Interviewer: The target is ThyX-like thymidylate synthase.

Target sequence: MTERINVLDKGYVRYIKHMGDDLDPVNSAKVSFAKESEEFGDREARLLAFLQREEHSSVFRHSALTFEVYAPLFVARQWWKYAVASTHLEDQNGWNESSRRYVTEIPEFYVPAPNEWRSAPENRKQGSGEPLKSLDDVEWGAWRYNDYALDIRNDFAEEYGNFWTDELTELVRTSIDLYDSAMANGICAEQARLFLPAYGLYVRWRWTVSLGAVTHFLHQRLEHDAQKEIQDYARAVFDITHEHFPVCMDTIKKS

Starting minibinder sequence: DFDFVIKLMEEVVKYIKEEDIESLKSLLEEVIERVRDSDNSPEAYLILRMLIRIIRRAIKELENR

Here is the predicted structure of the unmutated complex.
């Protein structure tokens, strides 16, 4: 039984609890005949597939799951847009602004690894394109015609390859130092957080959601044109949900 | 315009090979000041930022020997 799936560098999706199983939507659909199934068999599987295909969402509101999610804000904003019936557990500990009572929890930030940066999408579609190639794939005029520029590139290939990751890492470190200094010098926490790069900042919440709402989320966020990072979170949600609603989750790949 | 970036790159390579920490520290200060020039092209800006990181790492490694 999978309790937690790590996503990105510091995030996760954690199973908390669930209610129901694959029989719940089937039995909700059968209530008008005053007959319920006690076991899941081929007839129930066919009815469930029919209910999924025909989008009979009401029968999927009687099962639910609770997750805890730890994700960067730029993922969380995409997520909250589609929440239907959820309880958000916002983690205020790392960036709560009360100067007297807050635990000194260090804010955490998503920093892509050097090989995780992505290029702009072709034709301006939403999302991202191919993985960002090394600087060899970008014809720099200076590199091509200057021996000293080429020496730097060749002599420091590791630093060159790590450039964007190192730049963001230093930005995060400097931002945290300014945040801490601002508060130590009397600036209130709610203004001091202006120095933090908000979109990479990890936030934590609880998400209580019907099976129907999870299915809707997965249909939207497993699409290839969705933001890559939310797709990774959506796969984690799918894998956890699949352990508890295997037949329902098997039908998602067909739509 | 771009000629100054080439000169800075040349000096970085030289002082690292010579293990000249004091010249690297002086060069770092010069590159930091130069990166703030609003007239830098985007290409020059990126190279200057990269030089700052290379110089800082080189100084740290040489001081830890």
């Amino acid at each position: 039984m999978t309790e937690r799936i790590n996503v990105l560098d510091k995030g996760y999706v954690r199973y908390i609890k669930h209610m129901g199983d694959d029989l719940d939507p089937v039995n909700s659909a059968k209530v008008s005949f005053a007959k319920e199934s006690e076991e899941f068999g081929d007839r129930e599987a066919r009815l469930l597939a029919f209910l999924q295909r025909e989008e009979h969402s009401s029968v999927f509101r009687h099962s639910a799951l609770t997750f805890e999610v730890y994700a960067p804000l730029f993922v969380a904003r995409q997520w909250w847009k589609y929440a239907v019936a959820s309880t958000h557990l916002e983690d205020q500990n790392g960036w709560n602004e009360s100067s007297r009572r807050y635990v000194t929890e260090i804010p955490e930030f998503y920093v892509p690894a050097p090989n995780e940066w992505r290029s702009a999408p072709e034709n301006r579609k939403q999302g991202s394109g191919e993985p960002l190639k090394s600087l060899d794939d970008v014809e720099w005029g200076a590199w091509r015609y200057n021996d000293y520029a080429l020496d730097i590139r060749n002599d420091f290939a590791e630093e060159y390859g790590n450039f964007w990751t190192d730049e963001l890492t230093e930005l995060v470190r400097t931002s945290i130092d300014l945040y801490d200094s601002a508060m130590a010098n009397g600036i209130c926490a709610e203004q001091a957080r202006l120095f933090l790069p908000a979109y990479g900042l990890y936030v934590r919440w609880r998400w209580t959601v019907s099976l129907g709402a999870v299915t809707h989320f997965l249909h939207q966020r497993l699409e290839h044109d969705a933001q890559k990072e939310i797709q990774d979170y959506a796969r984690a949600v799918f894998d956890i949900t699949h352990e508890h609603f295997p037949v329902c989750m098997d039908t998602i790949k067909k739509s | 315009d771009f000629d100054f970036v080439i000169k800075l790159m040349e000096e970085v390579v030289k002082y690292i090979k010579e293990e000249d920490i004091e010249s690297l520290k002086s060069l770092l200060e010069e590159v930091i000041e130069r990166v703030r020039d609003s007239d830098n092209s985007p290409e020059a800006y990126l190279i200057l930022r990269m030089l700052i990181r290379i110089i800082r790492r080189a100084i740290k490694e040489l001081e830890n020997r």

Designer: All structures and outcomes here are computed predictions, not experimental measurements.

Interviewer: The first trial makes V13G and I54V in the binder. What happens?

Designer: The pair is predicted to be strongly deleterious. In the starting design, Val13 in helix 1 rests against the target's Ile152, and Ile54 in helix 3 against its Phe156 and Glu159. Both mutations remove hydrophobic bulk, but the variant has no reliable pose to show which matters.

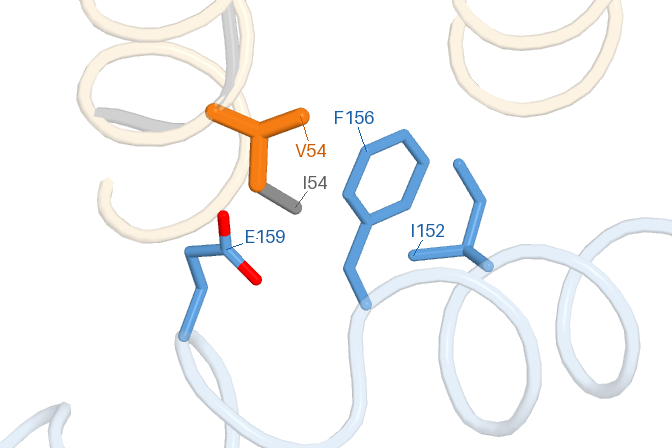
I54V on the earlier pose near target Ile152, Phe156 and Glu159, with the old side chain gray, the new one orange and target residues blue. These views use one predicted model apiece and draw its polar contacts as dashes; a bond that most other predictions lack is treated as absent in the text.

Interviewer: What about R49P with R57K?

Designer: They are predicted to destabilize the complex severely. Arg49 lies against the target's Phe163 and forms a salt bridge with Glu167, while Arg57 pairs with Glu159. Proline removes a charge and may distort helix 3, though the new placement is too uncertain to tell.

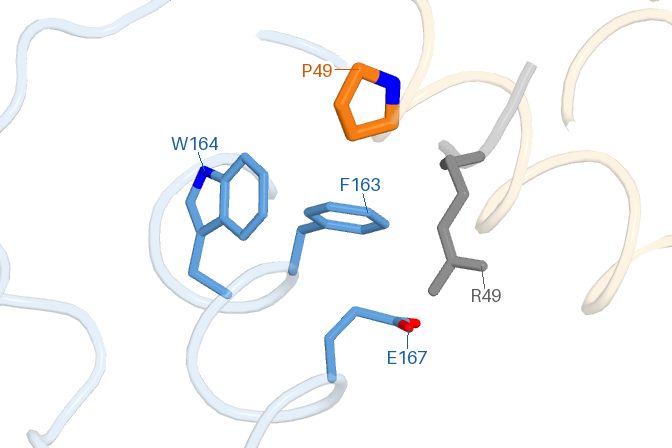
R49P beside target Phe163, Trp164 and Glu167.

Interviewer: And I6L, V12A, I47L and R53F together?

Designer: This set is predicted to be beneficial and becomes the running best. Ile6 only grazes the target's Asn146, whereas Leu6 nestles against Trp143, Tyr148, Ala149 and Ile152. Leu47 gains contact with the target's Trp140 and Trp143. Phe53 gives up arginine's salt bridges to Glu167 and Glu170 and lies against Asn162, Phe163 and Asp166. Position 12 makes no lasting contact either way. Broader hydrophobic packing probably helps, but no single mutation can take the credit.

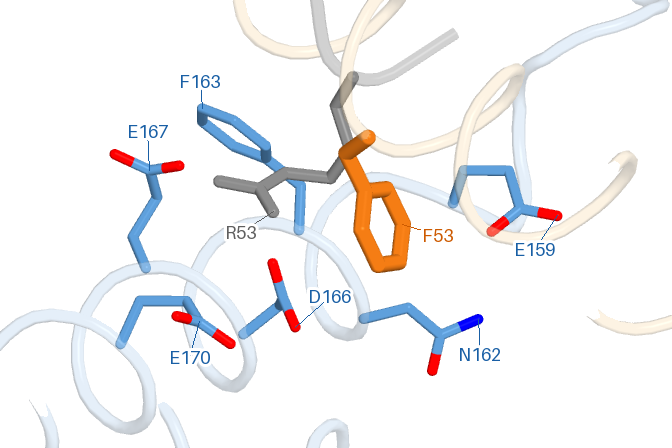
R53F among target Asn162, Phe163, Asp166, Glu167 and Glu170.

Interviewer: How does R57K do alone?

Designer: The prediction is deleterious. Lysine keeps the salt bridge to the target's Glu159, and the binder's Met50 and Phe53 gain contacts. However, helix 1 loses contacts with the target's Ile152 and Phe156, which may be the cost.

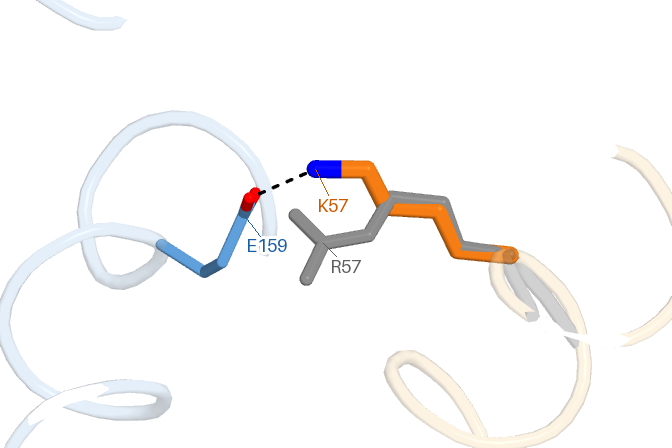
R57K and target Glu159, with the old binder laid onto the new pose.

Interviewer: Next come L6V, L8F, S23G and L62I.

Designer: These are predicted to destabilize the complex greatly. Val6 merely brushes the target's Asn146, abandoning leucine's hydrophobic patch. The pose shifts, and the binder's Glu10 loses its hydrogen bond to Tyr148. The other three positions stay off the interface, so the shorter valine is a suspect, though effects on the fold remain possible.

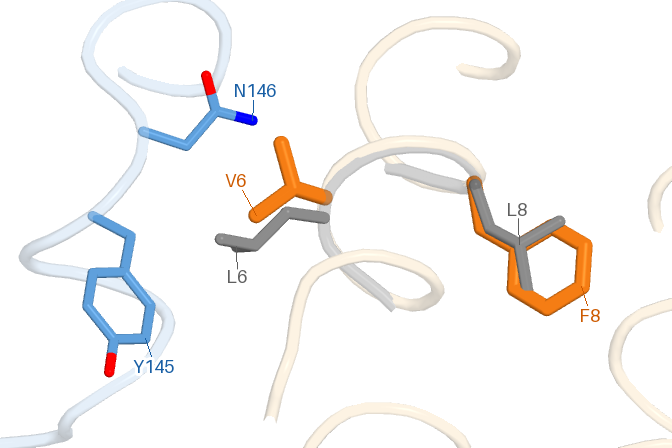
L6V and L8F with target Tyr145 and Asn146, shown in the new pose.

Interviewer: What does F53N do?

Designer: Even alone, it is predicted to be strongly deleterious. The ring's packing against the target's Asn162, Phe163 and Asp166 gives way to no dependable pose. Small, polar asparagine probably cannot cover a surface that phenylalanine or a long arginine can reach.

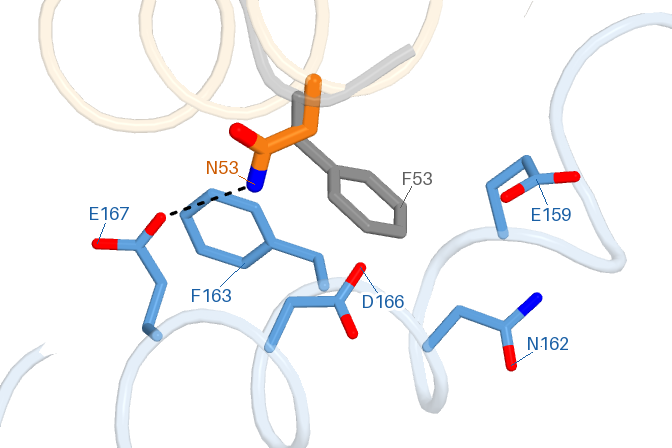
F53N facing target Asn162, Phe163 and Asp166.

Interviewer: Suppose we combine L6P and E10S.

Designer: The complex is predicted to be destabilized. Pro6 leaves the hydrophobic patch and hardly reaches the target's Asn146. Ser10 still touches Tyr148 but loses glutamate's hydrogen bond to it and the contact with Ile152. Proline may also disturb helix 1.

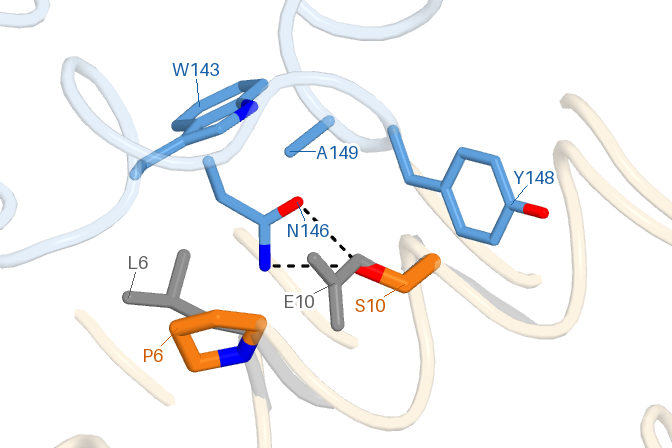
L6P and E10S near target Trp143, Asn146, Tyr148 and Ala149, shown in the new pose.

Interviewer: How about L6F, L46Y, I54V and R57G?

Designer: A strongly deleterious effect is predicted. Leu6 and Leu46, the latter set against the target's Trp140, Phe163 and Trp164, both become bulkier. Ile54 shrinks, and glycine cannot bridge to the target's Glu159. With no trustworthy arrangement, these effects cannot be separated.

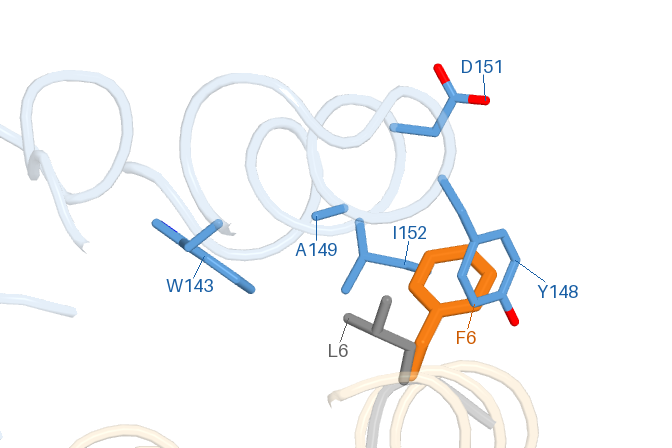
L6F on the earlier pose near target Trp143, Tyr148, Ala149 and Ile152.

Interviewer: And E10S, E43D, L47A and F53H?

Designer: They are predicted to destabilize the complex sharply. The original residues all touch target aromatics: Glu10 meets Tyr148, Glu43 meets Trp140, Leu47 meets Trp140 and Trp143, and Phe53 meets Phe163. Smaller or more polar replacements plausibly erode that packing, although no clear pose emerges.

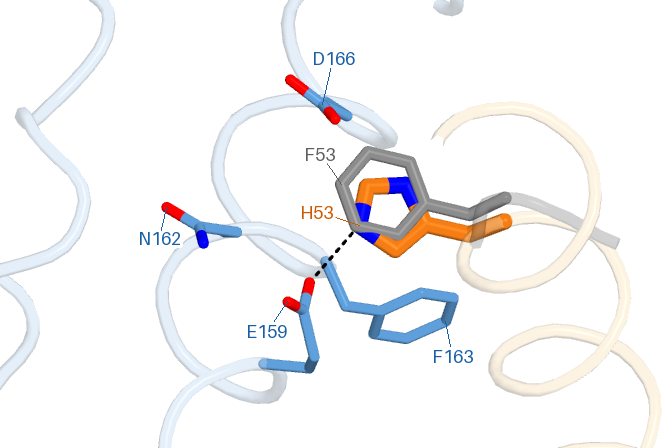
F53H beside target Glu159, Asn162, Phe163 and Asp166.

Interviewer: What happens with V13G by itself?

Designer: It is predicted to be beneficial, giving a new running best. Val13 touches the target's Phe156, while Gly13 only skims Tyr148 and Ile152. The pose shifts: the binder's Val5 reaches Trp143, Met9 reaches Ala149, and Leu6 trades Tyr148, Ala149 and Ile152 for Tyr145. Glycine usually weakens helices, but here removing the side chain may let helix 1 settle differently. Its earlier pairing with I54V was on a different background.

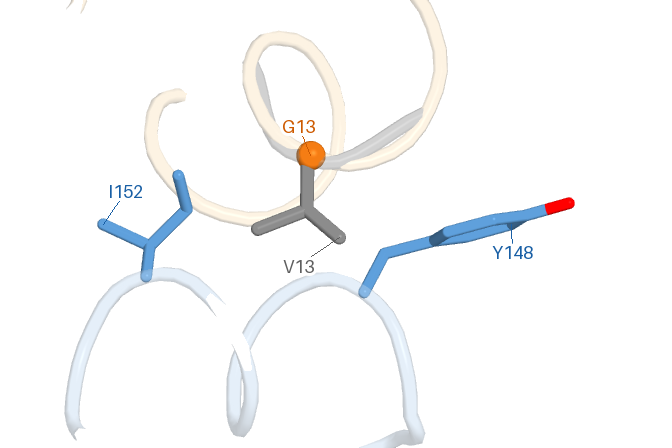
V13G with target Tyr148 and Ile152, shown in the new pose.

Interviewer: Now I16K?

Designer: That is predicted to be neutral, so it is not kept. Ile16 scarcely contacts the target's Ile152, and lysine forms a salt bridge with Asp155. The binder's Glu10 gains Ala149 as Val5 loses Trp143. Water may compete with such a peripheral bridge, limiting its value.

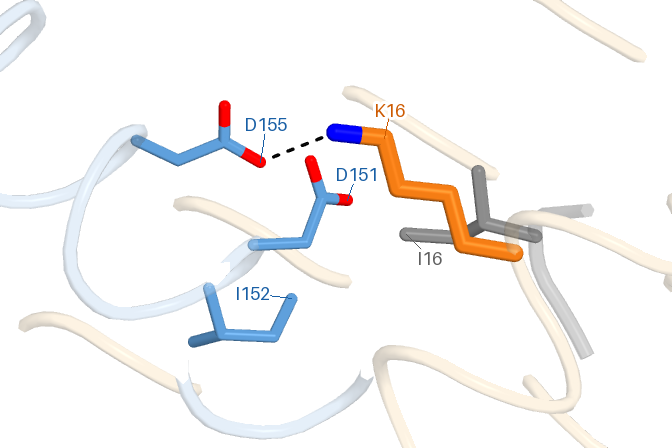
I16K near target Asp151, Ile152 and Asp155.

Interviewer: What of L6Q, E10R, K17G and R49H?

Designer: The group is predicted to be highly deleterious. It puts a polar residue where Leu6 meets the target's Trp143 and Tyr145, and reverses the charge of Glu10, now hydrogen-bonded to Asn146. It also removes Lys17 from the target's Tyr148 and the arginine that pairs with Glu167. Any could matter, as the binder's position becomes uncertain.

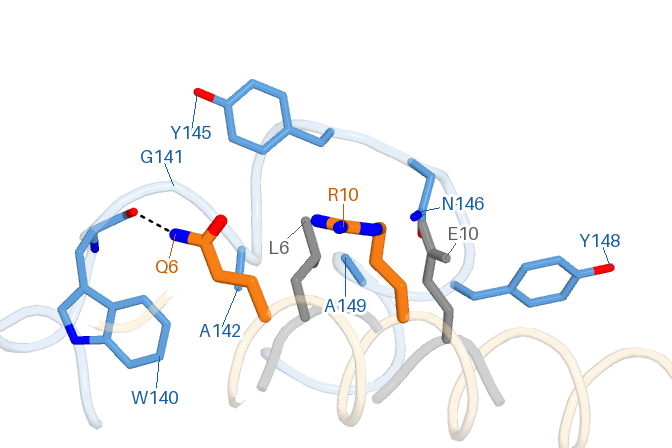
L6Q and E10R near target Tyr145, Asn146, Tyr148 and Ala149.

Interviewer: Take E43M with R57K.

Designer: Together they are predicted to stabilize the complex, and this becomes the running best. Neither Glu43 nor Met43 holds a steady target contact in this pose. Lys57 retains the salt bridge to the target's Glu159 without arginine's packing against it. The contacts do not explain the gain. R57K alone was deleterious before V13G, so either the background or Met43 could make the difference.

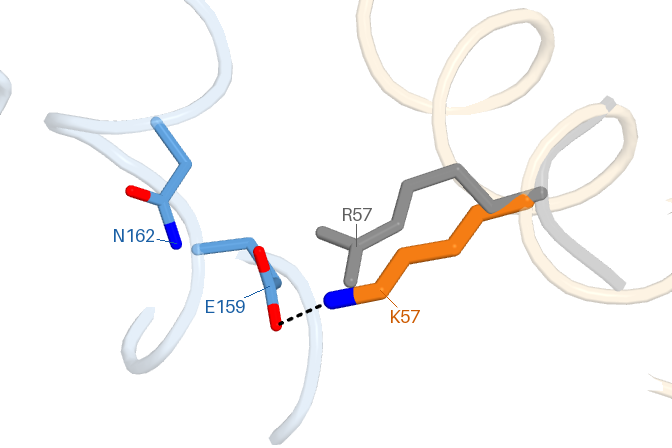
R57K beside target Glu159 and Asn162.

Interviewer: How do E10K and M50E fare?

Designer: Severe destabilization of the complex is predicted. Met50 sits among the target's Leu135, Phe156, Tyr160 and Phe163, where burying a charge should be costly. Lys10 also replaces the glutamate that hydrogen-bonds to the target's Asn146. No convincing pose remains to apportion the loss.

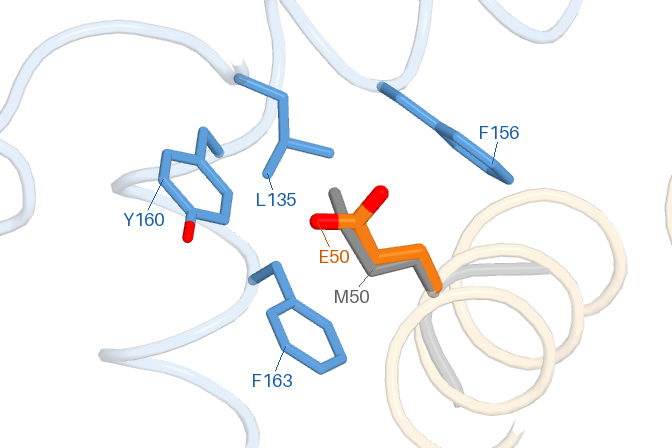
M50E on the earlier pose among target Leu135, Phe156, Tyr160 and Phe163.

Interviewer: And I16K with I54V?

Designer: The predicted effect is neutral, leaving the running best unchanged. Lys16 bridges to the target's Asp151 and Asp155. Val54 keeps isoleucine's contacts with Asp155 and Phe156 but loses Glu159. Valine thus seems tolerable in this setting.

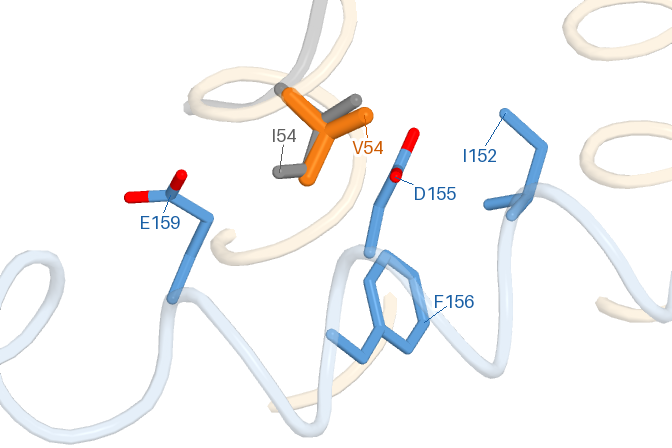
I54V near target Asp155, Phe156 and Glu159.

Interviewer: What about R34K and L46F?

Designer: They are predicted to be neutral and are not carried forward. Position 34, in helix 2, stays clear of the target. Phe46 adds the target's Leu135 and Tyr160 to leucine's contacts with Phe163 and Trp164, but the binder's Met50 loses Tyr160. The ring may simply redistribute the packing.

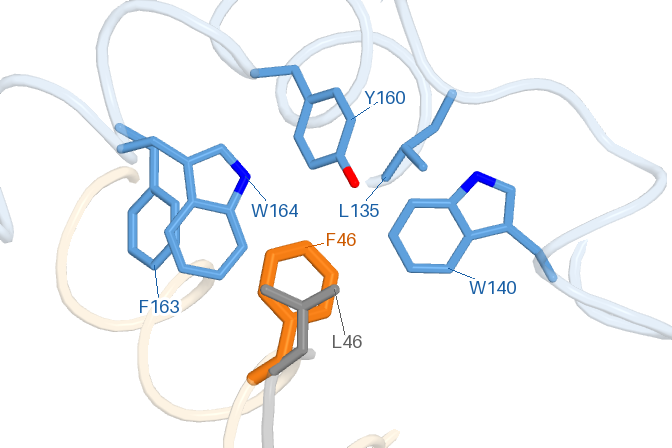
L46F among target Leu135, Tyr160, Phe163 and Trp164.

Interviewer: Consider F2M, L6K, S23G and A58I.

Designer: This combination is predicted to be deleterious. Phe2, in the binder's opening loop, rests on the target's Trp143, which methionine only grazes. Lys6 keeps Trp143 but loses Tyr145, and Met9 slips off Ala149. Positions 23 and 58 make no lasting contact, so thinner aromatic packing is a plausible cause.

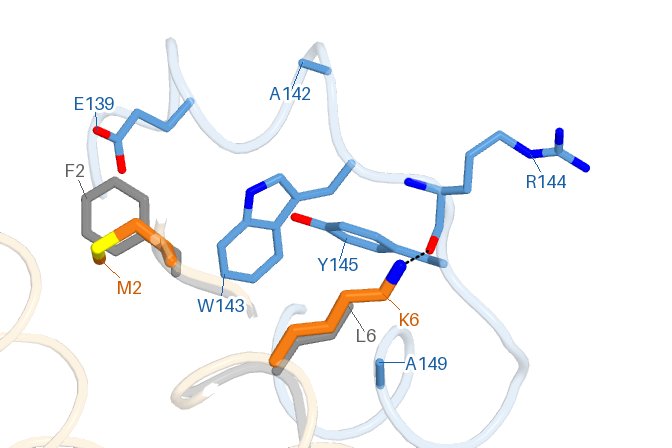
L6K and F2M near target Glu139, Trp143, Tyr145 and Ala149.

Interviewer: Which design is best overall?

Designer: The one carrying I6L, V12A, V13G, E43M, I47L, R53F and R57K. It is predicted to form a far more stable complex than the starting design, with a confidently modelled interface.

Final sequence: DFDFVLKLMEEAGKYIKEEDIESLKSLLEEVIERVRDSDNSPMAYLLLRMLIFIIRKAIKELENR

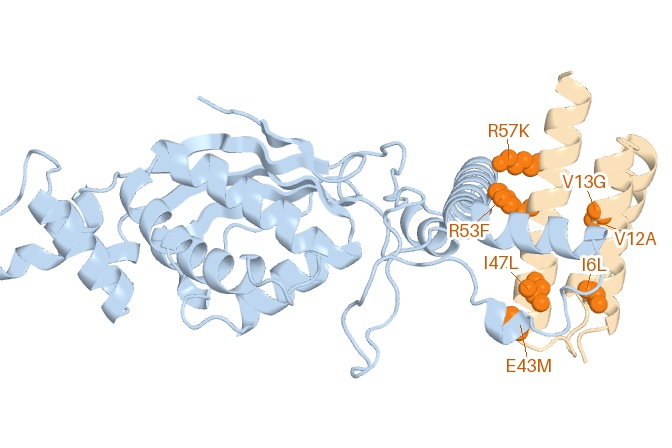
The final complex, with the target pale blue, the binder pale orange and side chains that differ from the start as orange spheres.

Interviewer: So what does this target want from a binder?

Designer: The predictions favor hydrophobic side chains from helices 1 and 3 covering its aromatic surface. The binder's Phe2 and Leu6 cover the target's Trp143, while Met9, Leu47, Met50, Leu51 and Ile54 gather around Phe156. Leucine or phenylalanine at 46, and phenylalanine at 53, suit the target's Phe163. Glycine at 13 is favored once Leu6, Ala12, Leu47 and Phe53 are present.

Around that core, they favor Glu10 hydrogen-bonding to the target's Asn146, Arg49 pairing with Glu167, and a positive residue at 57 facing Glu159. Extra salt bridges from position 16 bring no predicted gain.

The clearest thing to avoid is a small polar residue like asparagine at 53. Combined mutations also argue, less directly, against helix prolines, a charge at 50, and replacing Leu6 or Glu10.